Mutating an antibody Fv against a putative ring-cleaving dioxygenase

The target was a putative ring-cleaving dioxygenase, or possibly one domain of it: MGKVLVPHFGVHLSAPEFAALKQRLNDQNISYVDEPYIRFKGSDFEQETFFIADPAGNILEIKTMKHPEKLFD

The starting Fv, numbered sequentially along its heavy (H:) and light (L:) chains, was: VH: QVQLLQSGAELVRPGASVTLSCKASGYTDTNQILHWVKQTPVRGLDWIGAFDFEDGLTASNQKVKGRAILTADKSSSTAYMELRSLTSEDSAVYYCTRSPRRHQFDVWGTGTTVTVSS VL: DVLMTQTPLSLPVSLGGQASISCRSSQSLQYSRGVNYLEWYLQKPGQSPKLLIYKASKRDSGVPDRFSGSGSGTDFTLKISRVETEDLGVYYCFQGYYSPYTFGGGTKLEIK

The two are predicted to dock like this:
Amino acid sequence: MGKVLVPHFGVHLSAPEFAALKQRLNDQNISYVDEPYIRFKGSDFEQETFFIADPAGNILEIKTMKHPEKLFD
Amino acid sequence: QVQLLQSGAELVRPGASVTLSCKASGYTDTNQILHWVKQTPVRGLDWIGAFDFEDGLTASNQKVKGRAILTADKSSSTAYMELRSLTSEDSAVYYCTRSPRRHQFDVWGTGTTVTVSS
Amino acid sequence: DVLMTQTPLSLPVSLGGQASISCRSSQSLQYSRGVNYLEWYLQKPGQSPKLLIYKASKRDSGVPDRFSGSGSGTDFTLKISRVETEDLGVYYCFQGYYSPYTFGGGTKLEIK
């Protein structure tokens, strides 16, 4: 039996909020768990995402959608 | 120890529909994207689409738009692909595979053979 | 759609020899300097595909260092040194950047 750590959360940010967070992490020399990358480029669901650990060690997926209005279709 | 367990082989008539399932078992991370990939001897591997367990969004190859319906049951960690209006061109092995945070397709199912007989 | 062209289609090699497989994409797969969304998979006879290389040059866990990936933008290469019988199968390159995601046509590695 594997124990799944519950703390994986997806956090959707606006593009400006996403950029600001990236800037703050870089300014503070905080390492990513997974570096930024783009998914589904060229589609309505194009997104950029990265992963970080919070102080408690939980893994957070931080993402921004190029077309956030599509989340409500 | 993560496995993707796929449903068994299907023999179906042209024009019918089939639903394939893919269940994650063992230690799993529910914040992942589940993909479907078609394989034929002639064309090799073709990506069909993906279902994101985090937010329920899908992306799919336009070549199967409207015919491939991707869904999931998050509580059972099971993804589904319904293929509608089958033709002989849909005869193939269909894999599910996952993309975790660090890798694209790091775990693959064993495949489900679909045979569409005229 | 991004076209992924692999060469050669069939590649006979001697045991202990070196193999080199080319993959060319119709569009750049570079996200940023040093980051390319190009992967290599091996499908051994009767098995599901297995990840070898991601981000063009990074080996997946457990992949021997005789496998190496290189390239950027639109031109990528997988090299296999000291080929062993367990390396037989079909190698596919894959782009996971533009939707729809696409595979190369495959390269069959044969021991000769």

All structures and binding outcomes here were predicted, with no laboratory measurement behind them.

The first mutant changed H:tyrosine 27 to phenylalanine in CDR-H1, and predicted affinity stayed about the same. The starting design had no reliably modelled position on the target, and H:Phe27 found no consistent contact. The start remained the working design.

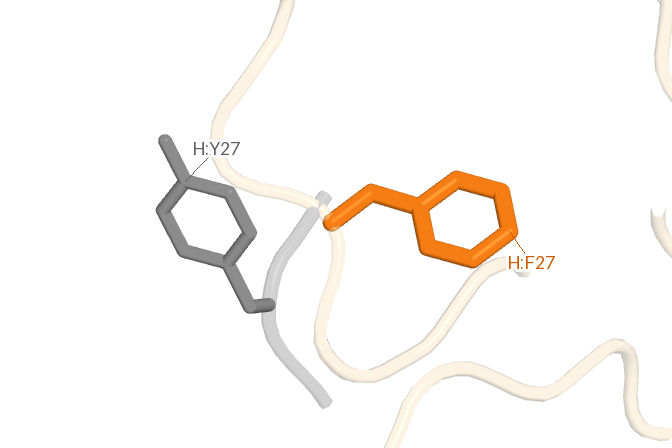
H:Tyr27 to Phe is shown with the old binder overlaid on the new pose, the old side chain gray and the new one orange, and no target residue (blue in these close-ups) near enough to draw. Throughout, dashed lines are the polar contacts of just the one model drawn; the discussion ignores those that don't recur across predictions.

Next door, changing H:threonine 28 to asparagine also left computed binding essentially level. The placement of the Fv was uncertain with either polar side chain, so there were no contacts to interpret, and the mutation was dropped.

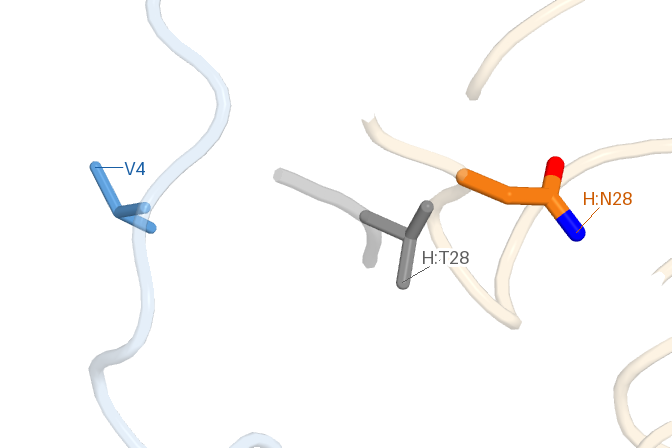
H:Thr28 to Asn is shown with the target's Val4.

In CDR-H2, the mutation of H:aspartate 52 to leucine was predicted to bind better. The Fv now settled into a definite pose, with H:Leu52 against the target's Phe40 (residues without a prefix belong to the target throughout). A nonpolar side chain plausibly suited that aromatic ring better than a carboxylate, which is costly to remove from water. This became the working design.

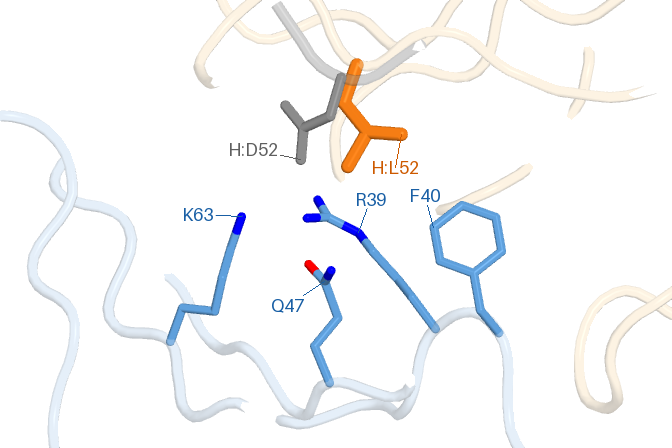
H:Asp52 to Leu is shown with the target's Arg39, Phe40, Gln47 and Lys63.

Changing H:asparagine 31 to leucine in CDR-H1 made little difference in silico. The asparagine had only grazed Phe51, whereas the leucine lay against His8, Phe51 and Glu61. The extra contact brought no evident reward, perhaps because the patch was partly polar, and H:Asn31 stayed.

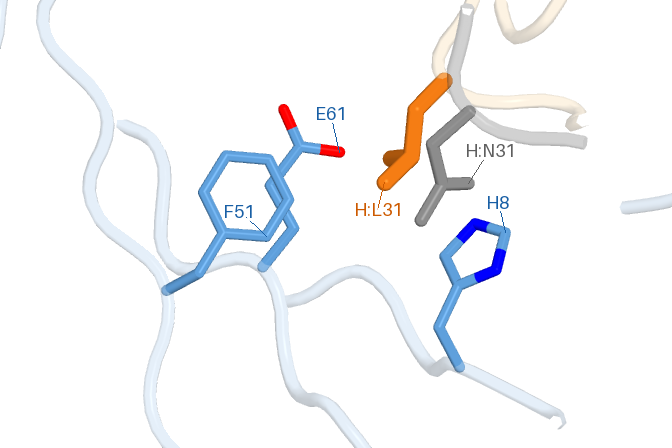
H:Asn31 to Leu is shown with the target's His8, Phe51 and Glu61.

With H:arginine 101 to lysine in CDR-H3, predicted affinity again held steady. The arginine had rested on Asp34 and Phe51, forming a salt bridge with Asp34 and a backbone hydrogen bond to Tyr37. Lysine kept the packing but lost both polar links, while L:Lys55 gained a salt bridge with Glu35. These changes may have cancelled, and the arginine was retained.

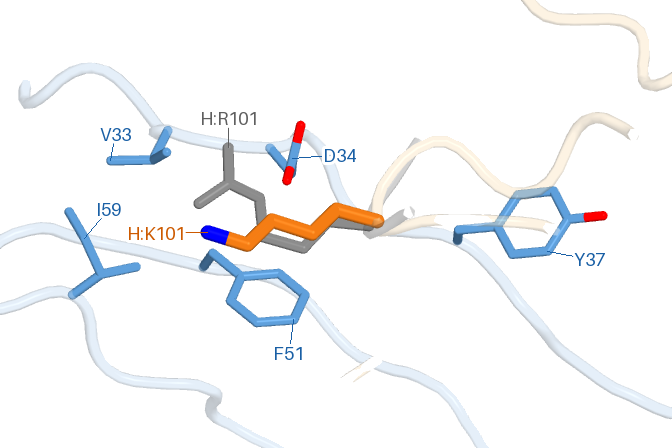
H:Arg101 to Lys is shown with the target's Val33, Asp34, Tyr37, Phe51 and Ile59.

The CDR-L1 mutant L:tyrosine 37 to histidine was expected to bind about as well as the working design. Either ring could sit against the target's own Tyr37. H:Arg102 also picked up contact with that tyrosine and a hydrogen bond to the Glu35 backbone, but with no net benefit the mutation was set aside.

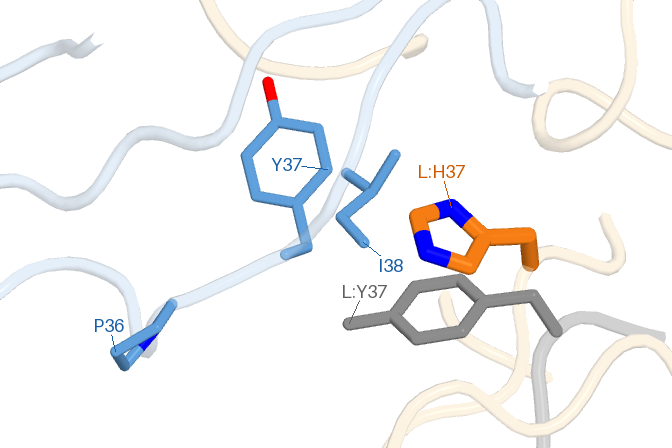
L:Tyr37 to His is shown with the target's Pro36, Tyr37 and Ile38.

In CDR-L3, changing L:tyrosine 98 to aspartate sent computed binding down. The tyrosine had lain against Lys41, and with aspartate the complex could no longer be modelled with confidence. An acid beside a lysine looks attractive, but this short one may have given up the ring's packing without reaching the charge. It was discarded.

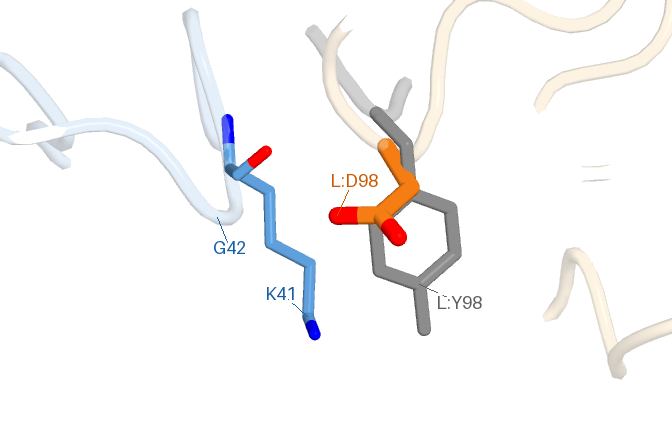
L:Tyr98 to Asp is shown with the target's Lys41 and Gly42.

The next mutant combined H:arginine 101 to methionine, L:tyrosine 98 to glutamate and L:serine 99 to threonine, and it outperformed the working design in silico. The Fv repositioned itself. H:Met101 gave up the Asp34 salt bridge, lay against His8 and Phe51, and moved its backbone hydrogen bond from Tyr37 to Arg39. L:Glu98, a carbon longer than aspartate, kept the packing against Lys41 and added a salt bridge to it. L:Thr99 preserved the serine's Phe40 contact and backbone pairing with Lys41, and added a further hydrogen bond to that backbone.

Elsewhere, L:Lys55 paired with Asp34 and Glu35, and L:Val35 met Glu35, while L:Tyr97 lost its hold on Ile38 and Lys41. No single mutation could take the credit, and all three were carried forward.

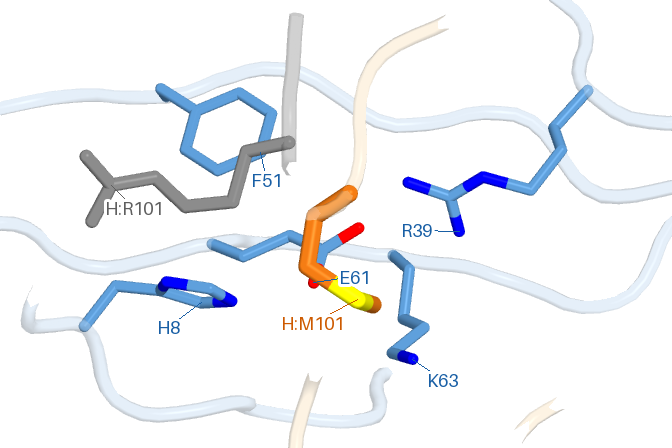
H:Arg101 to Met is shown with the target's His8, Arg39, Phe51, Glu61 and Lys63, the old binder overlaid on the new pose.

Together, H:leucine 52 to aspartate, H:glutamate 54 to serine and H:histidine 103 to lysine left predicted affinity roughly unchanged. The leucine by now only brushed Phe40 and Gln47, and the restored aspartate formed salt bridges with Arg39 and Lys63, so position 52 did not strictly need to be nonpolar. H:Ser54 removed a likely repulsion with Glu61 but traded a Lys63 salt bridge for a hydrogen bond. H:Lys103 lost the histidine's packing and hydrogen bond with Tyr37. Gains and losses perhaps balanced, and none of the mutations was kept.

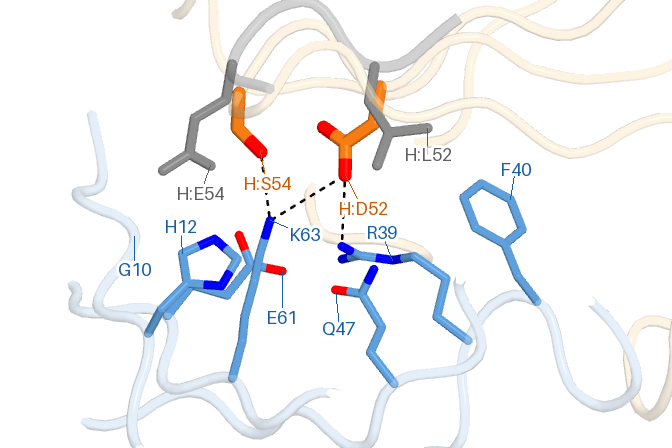
H:Glu54 to Ser and H:Leu52 to Asp are shown with the target's Gly10, His12, Arg39, Phe40, Gln47, Glu61 and Lys63.

Changing L:valine 35 to lysine in CDR-L1 gave a mutant expected to be a weaker binder. The lysine kept the valine's contact with Glu35 and formed a salt bridge with it, but L:Lys55 lost its own bridge to that glutamate. The new charge seemed merely to compete for an occupied partner, and the valine stayed.

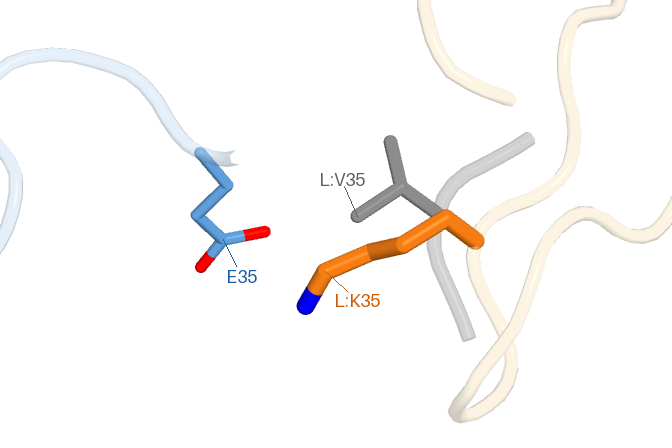
L:Val35 to Lys is shown with the target's Glu35.

A mutant carrying H:arginine 98 to tryptophan, H:methionine 101 to asparagine and L:tyrosine 31 to isoleucine performed about the same in silico. H:Trp98 lacked even the arginine's faint touch on Leu5. H:Asn101 left His8, Phe51 and Arg39 for Lys3 and Val4. L:Ile31 barely reached Pro36, where the tyrosine had covered Tyr37 and Ile38 and hydrogen-bonded to the Ile38 backbone. L:Tyr97 gained a hydrogen bond to Lys41, but the contacts did not really explain why the losses cost so little. The working design was unchanged.

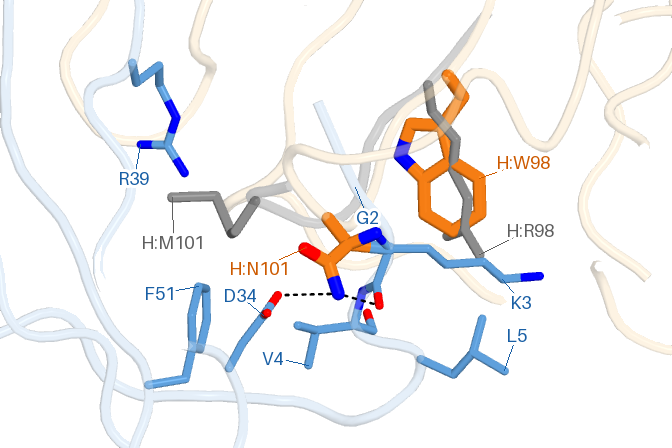
H:Met101 to Asn and H:Arg98 to Trp are shown with the target's Gly2, Lys3, Val4, Leu5, Asp34, Arg39 and Phe51.

Predicted affinity was lower after changing L:glutamate 98 to glutamine. The amide still lay along Lys41 and hydrogen-bonded to its backbone, but the salt bridge was gone, as were the contacts of L:Val35 with Glu35 and L:Gly96 with Tyr37. Since these side chains are nearly the same size, the comparison suggested that charge mattered here, just as the aspartate had suggested that reach did. Glutamate was kept.

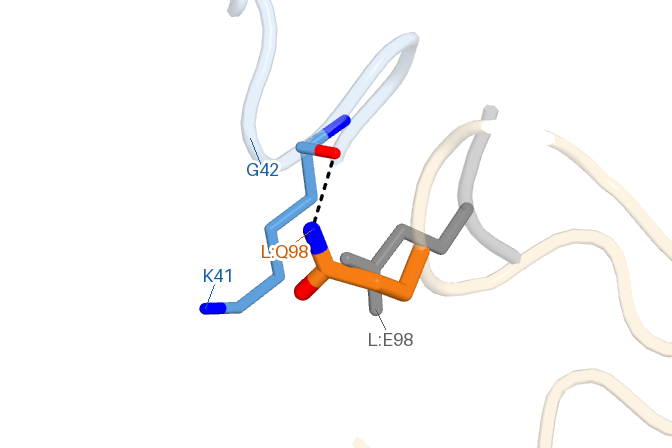
L:Glu98 to Gln is shown with the target's Lys41 and Gly42.

Back in CDR-H2, H:threonine 58 to histidine raised computed binding. The threonine had skimmed Phe45, and the histidine lightly touched both Phe40 and Phe45, while H:Leu57 lost contact with Leu71. A ring may have suited this aromatic corner, although such faint contacts were a thin explanation. The mutant became the working design.

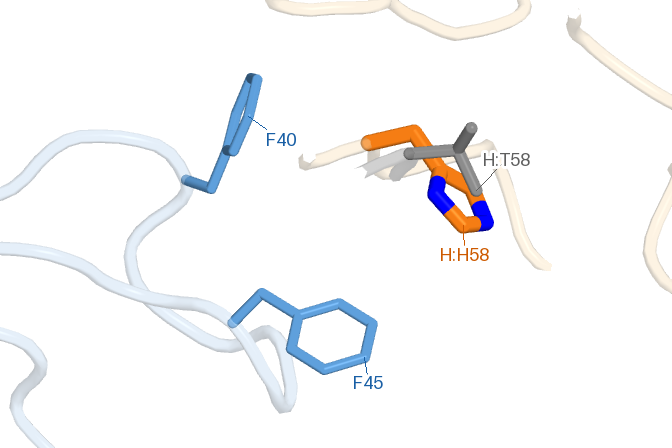
H:Thr58 to His is shown with the target's Phe40 and Phe45.

The CDR-L3 mutation of L:threonine 99 to glutamine was predicted to bind far worse. Glutamine still touched Phe40 and hydrogen-bonded to the backbone of Phe40 and Lys41, but the direct backbone-to-backbone pairing with Lys41 disappeared. H:Ala50 also came off Phe40, and H:Arg102 lost its salt bridge with Asp34 and hydrogen bond to Thr49, despite some new contacts around Val33 to Glu35. The longer side chain probably disturbed a close fit, and it was rejected.

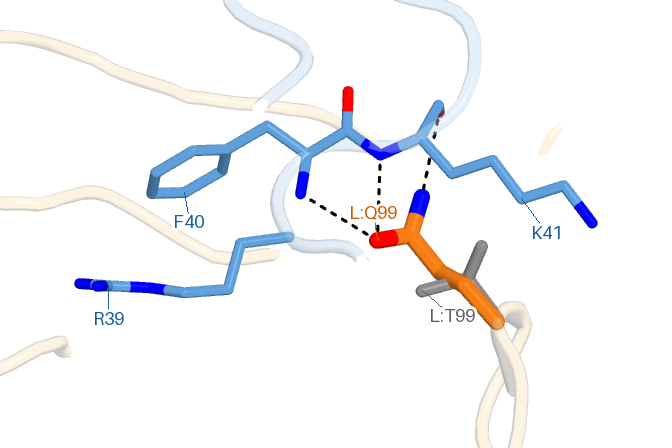
L:Thr99 to Gln is shown with the target's Arg39, Phe40 and Lys41, the old binder overlaid on the new pose.

Combining H:alanine 59 to valine, H:methionine 101 to isoleucine and L:tyrosine 101 to serine drove computed binding sharply down. H:Val59 reached Phe45 as well as Phe40, and H:Ile101 kept Phe51 while adding a backbone hydrogen bond to Tyr37. L:Ser101, however, lost the tyrosine's packing against Phe40 and its hydrogen bond to that backbone. The Fv moved, and H:Arg102 let go of Glu35 and Tyr37. Removing the tyrosine was a plausible cause, but it was never tested alone. All three mutations were dropped.

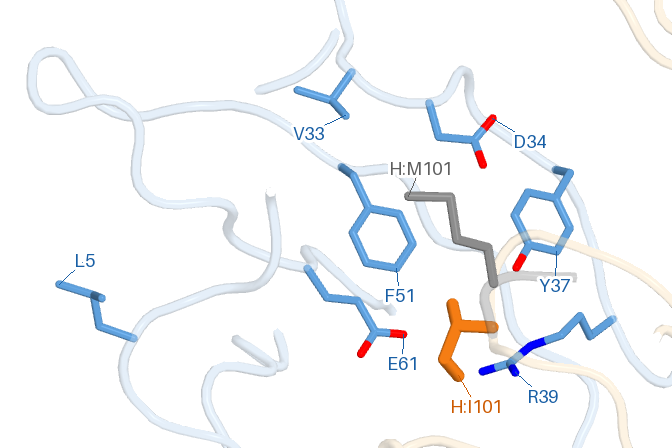
H:Met101 to Ile is shown with the target's Leu5, Val33, Asp34, Tyr37, Arg39, Phe51 and Glu61.

The mutant with H:histidine 58 to leucine, H:methionine 101 to arginine and L:threonine 99 to valine underperformed badly in silico. H:Leu58 kept only a glancing contact with Phe45. H:Arg101 held Phe51 and recovered its Asp34 salt bridge, but H:Arg102 lost hydrogen bonds to Glu35 and Thr49. L:Val99 touched Phe40, Lys41 and Ser43 and kept the backbone pairing, yet without a hydroxyl it lacked threonine's additional hydrogen bond. Any of these could have contributed, and none was kept.

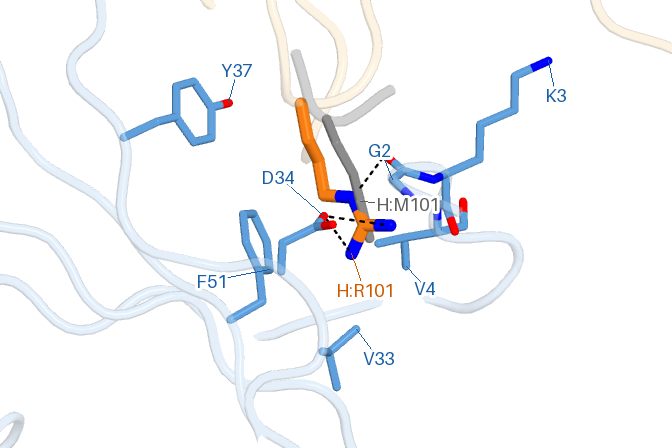
H:Met101 to Arg is shown with the target's Gly2, Lys3, Val4, Val33, Asp34, Tyr37 and Phe51.

Shortening H:isoleucine 33 to valine in CDR-H1 had no clear effect on predicted affinity. Valine kept the contact with Arg39 and also met Phe40. Either branched, nonpolar residue appeared to fit, and the isoleucine remained.

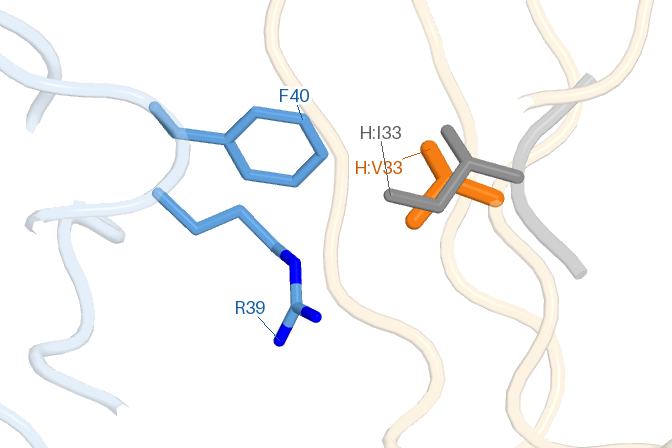
H:Ile33 to Val is shown with the target's Arg39 and Phe40.

Changing H:leucine 57 to alanine in CDR-H2 produced a mutant expected to be a stronger binder. The leucine had rested on Phe45 and Met65, whereas alanine sat against Phe40 and Phe45. H:Met101 regained its backbone hydrogen bond to Arg39, and L:Tyr31 gained packing and a hydrogen bond with Glu48. Less bulk may have let the loops settle closer to the target, and the mutation was adopted.

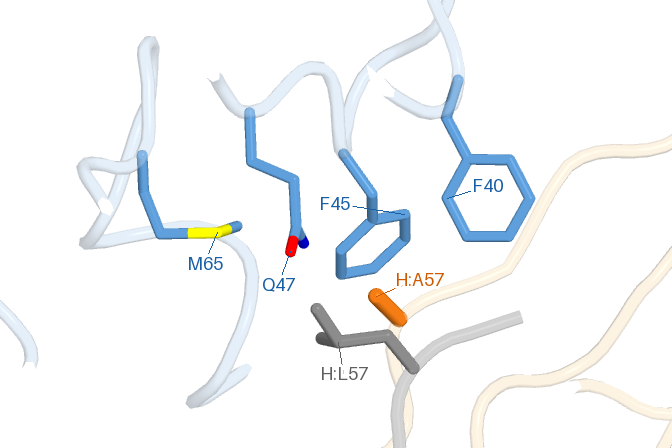
H:Leu57 to Ala is shown with the target's Phe40, Phe45, Gln47 and Met65.

That mutant was the best design overall, with a confidently modelled interface and a far higher predicted affinity than the start. It carried H:Leu52, H:Ala57, H:His58, H:Met101, L:Glu98 and L:Thr99, and its sequence was: VH: QVQLLQSGAELVRPGASVTLSCKASGYTDTNQILHWVKQTPVRGLDWIGAFLFEDGAHASNQKVKGRAILTADKSSSTAYMELRSLTSEDSAVYYCTRSPMRHQFDVWGTGTTVTVSS VL: DVLMTQTPLSLPVSLGGQASISCRSSQSLQYSRGVNYLEWYLQKPGQSPKLLIYKASKRDSGVPDRFSGSGSGTDFTLKISRVETEDLGVYYCFQGYETPYTFGGGTKLEIK

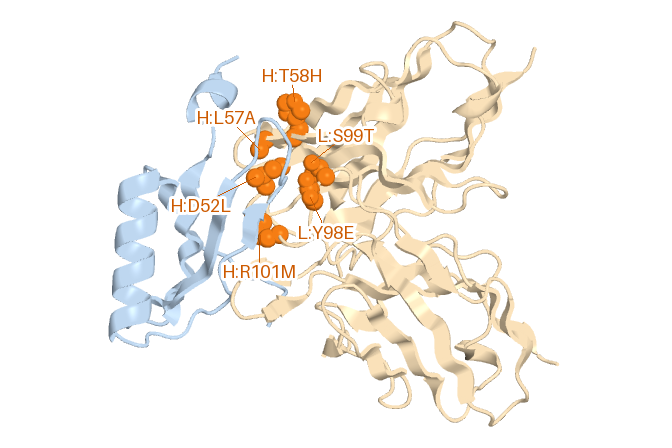
The final complex is shown with the target pale blue, the binder pale orange and the side chains that differ from the start as orange spheres.

Taken together, the predictions favored a binder that enclosed the target's Phe40 and Phe45, using small nonpolar residues at H:50, H:57 and H:59, a branched one at H:33, and rings at H:58 and L:101. At the neighbouring Lys41, they favored an acid with enough reach, L:Glu98, beside a compact hydroxyl residue, L:Thr99, that bonded to the target's backbone.

The rest of the modelled interface paired H:Met101 with Phe51, and H:Arg102, H:His103, L:Tyr31 and L:Tyr37 with the target's Tyr37, although several of these positions tolerated substitution. Opposite charges completed it, with H:Arg102 and L:Lys55 at the Asp34 and Glu35 patch, H:Glu54 and H:Asp55 at Lys63, and H:Asp106 and L:Asp60 at Lys3.

The predictions argued against aspartate or glutamine at L:98, a long side chain at L:99, leucine's bulk at H:57, and a competing lysine at L:35. Less certainly, since these came only in combinations, they also argued against removing the ring at L:101 or the hydroxyl at L:99. A new contact or salt bridge was no guarantee of better computed binding, particularly when it displaced one already there.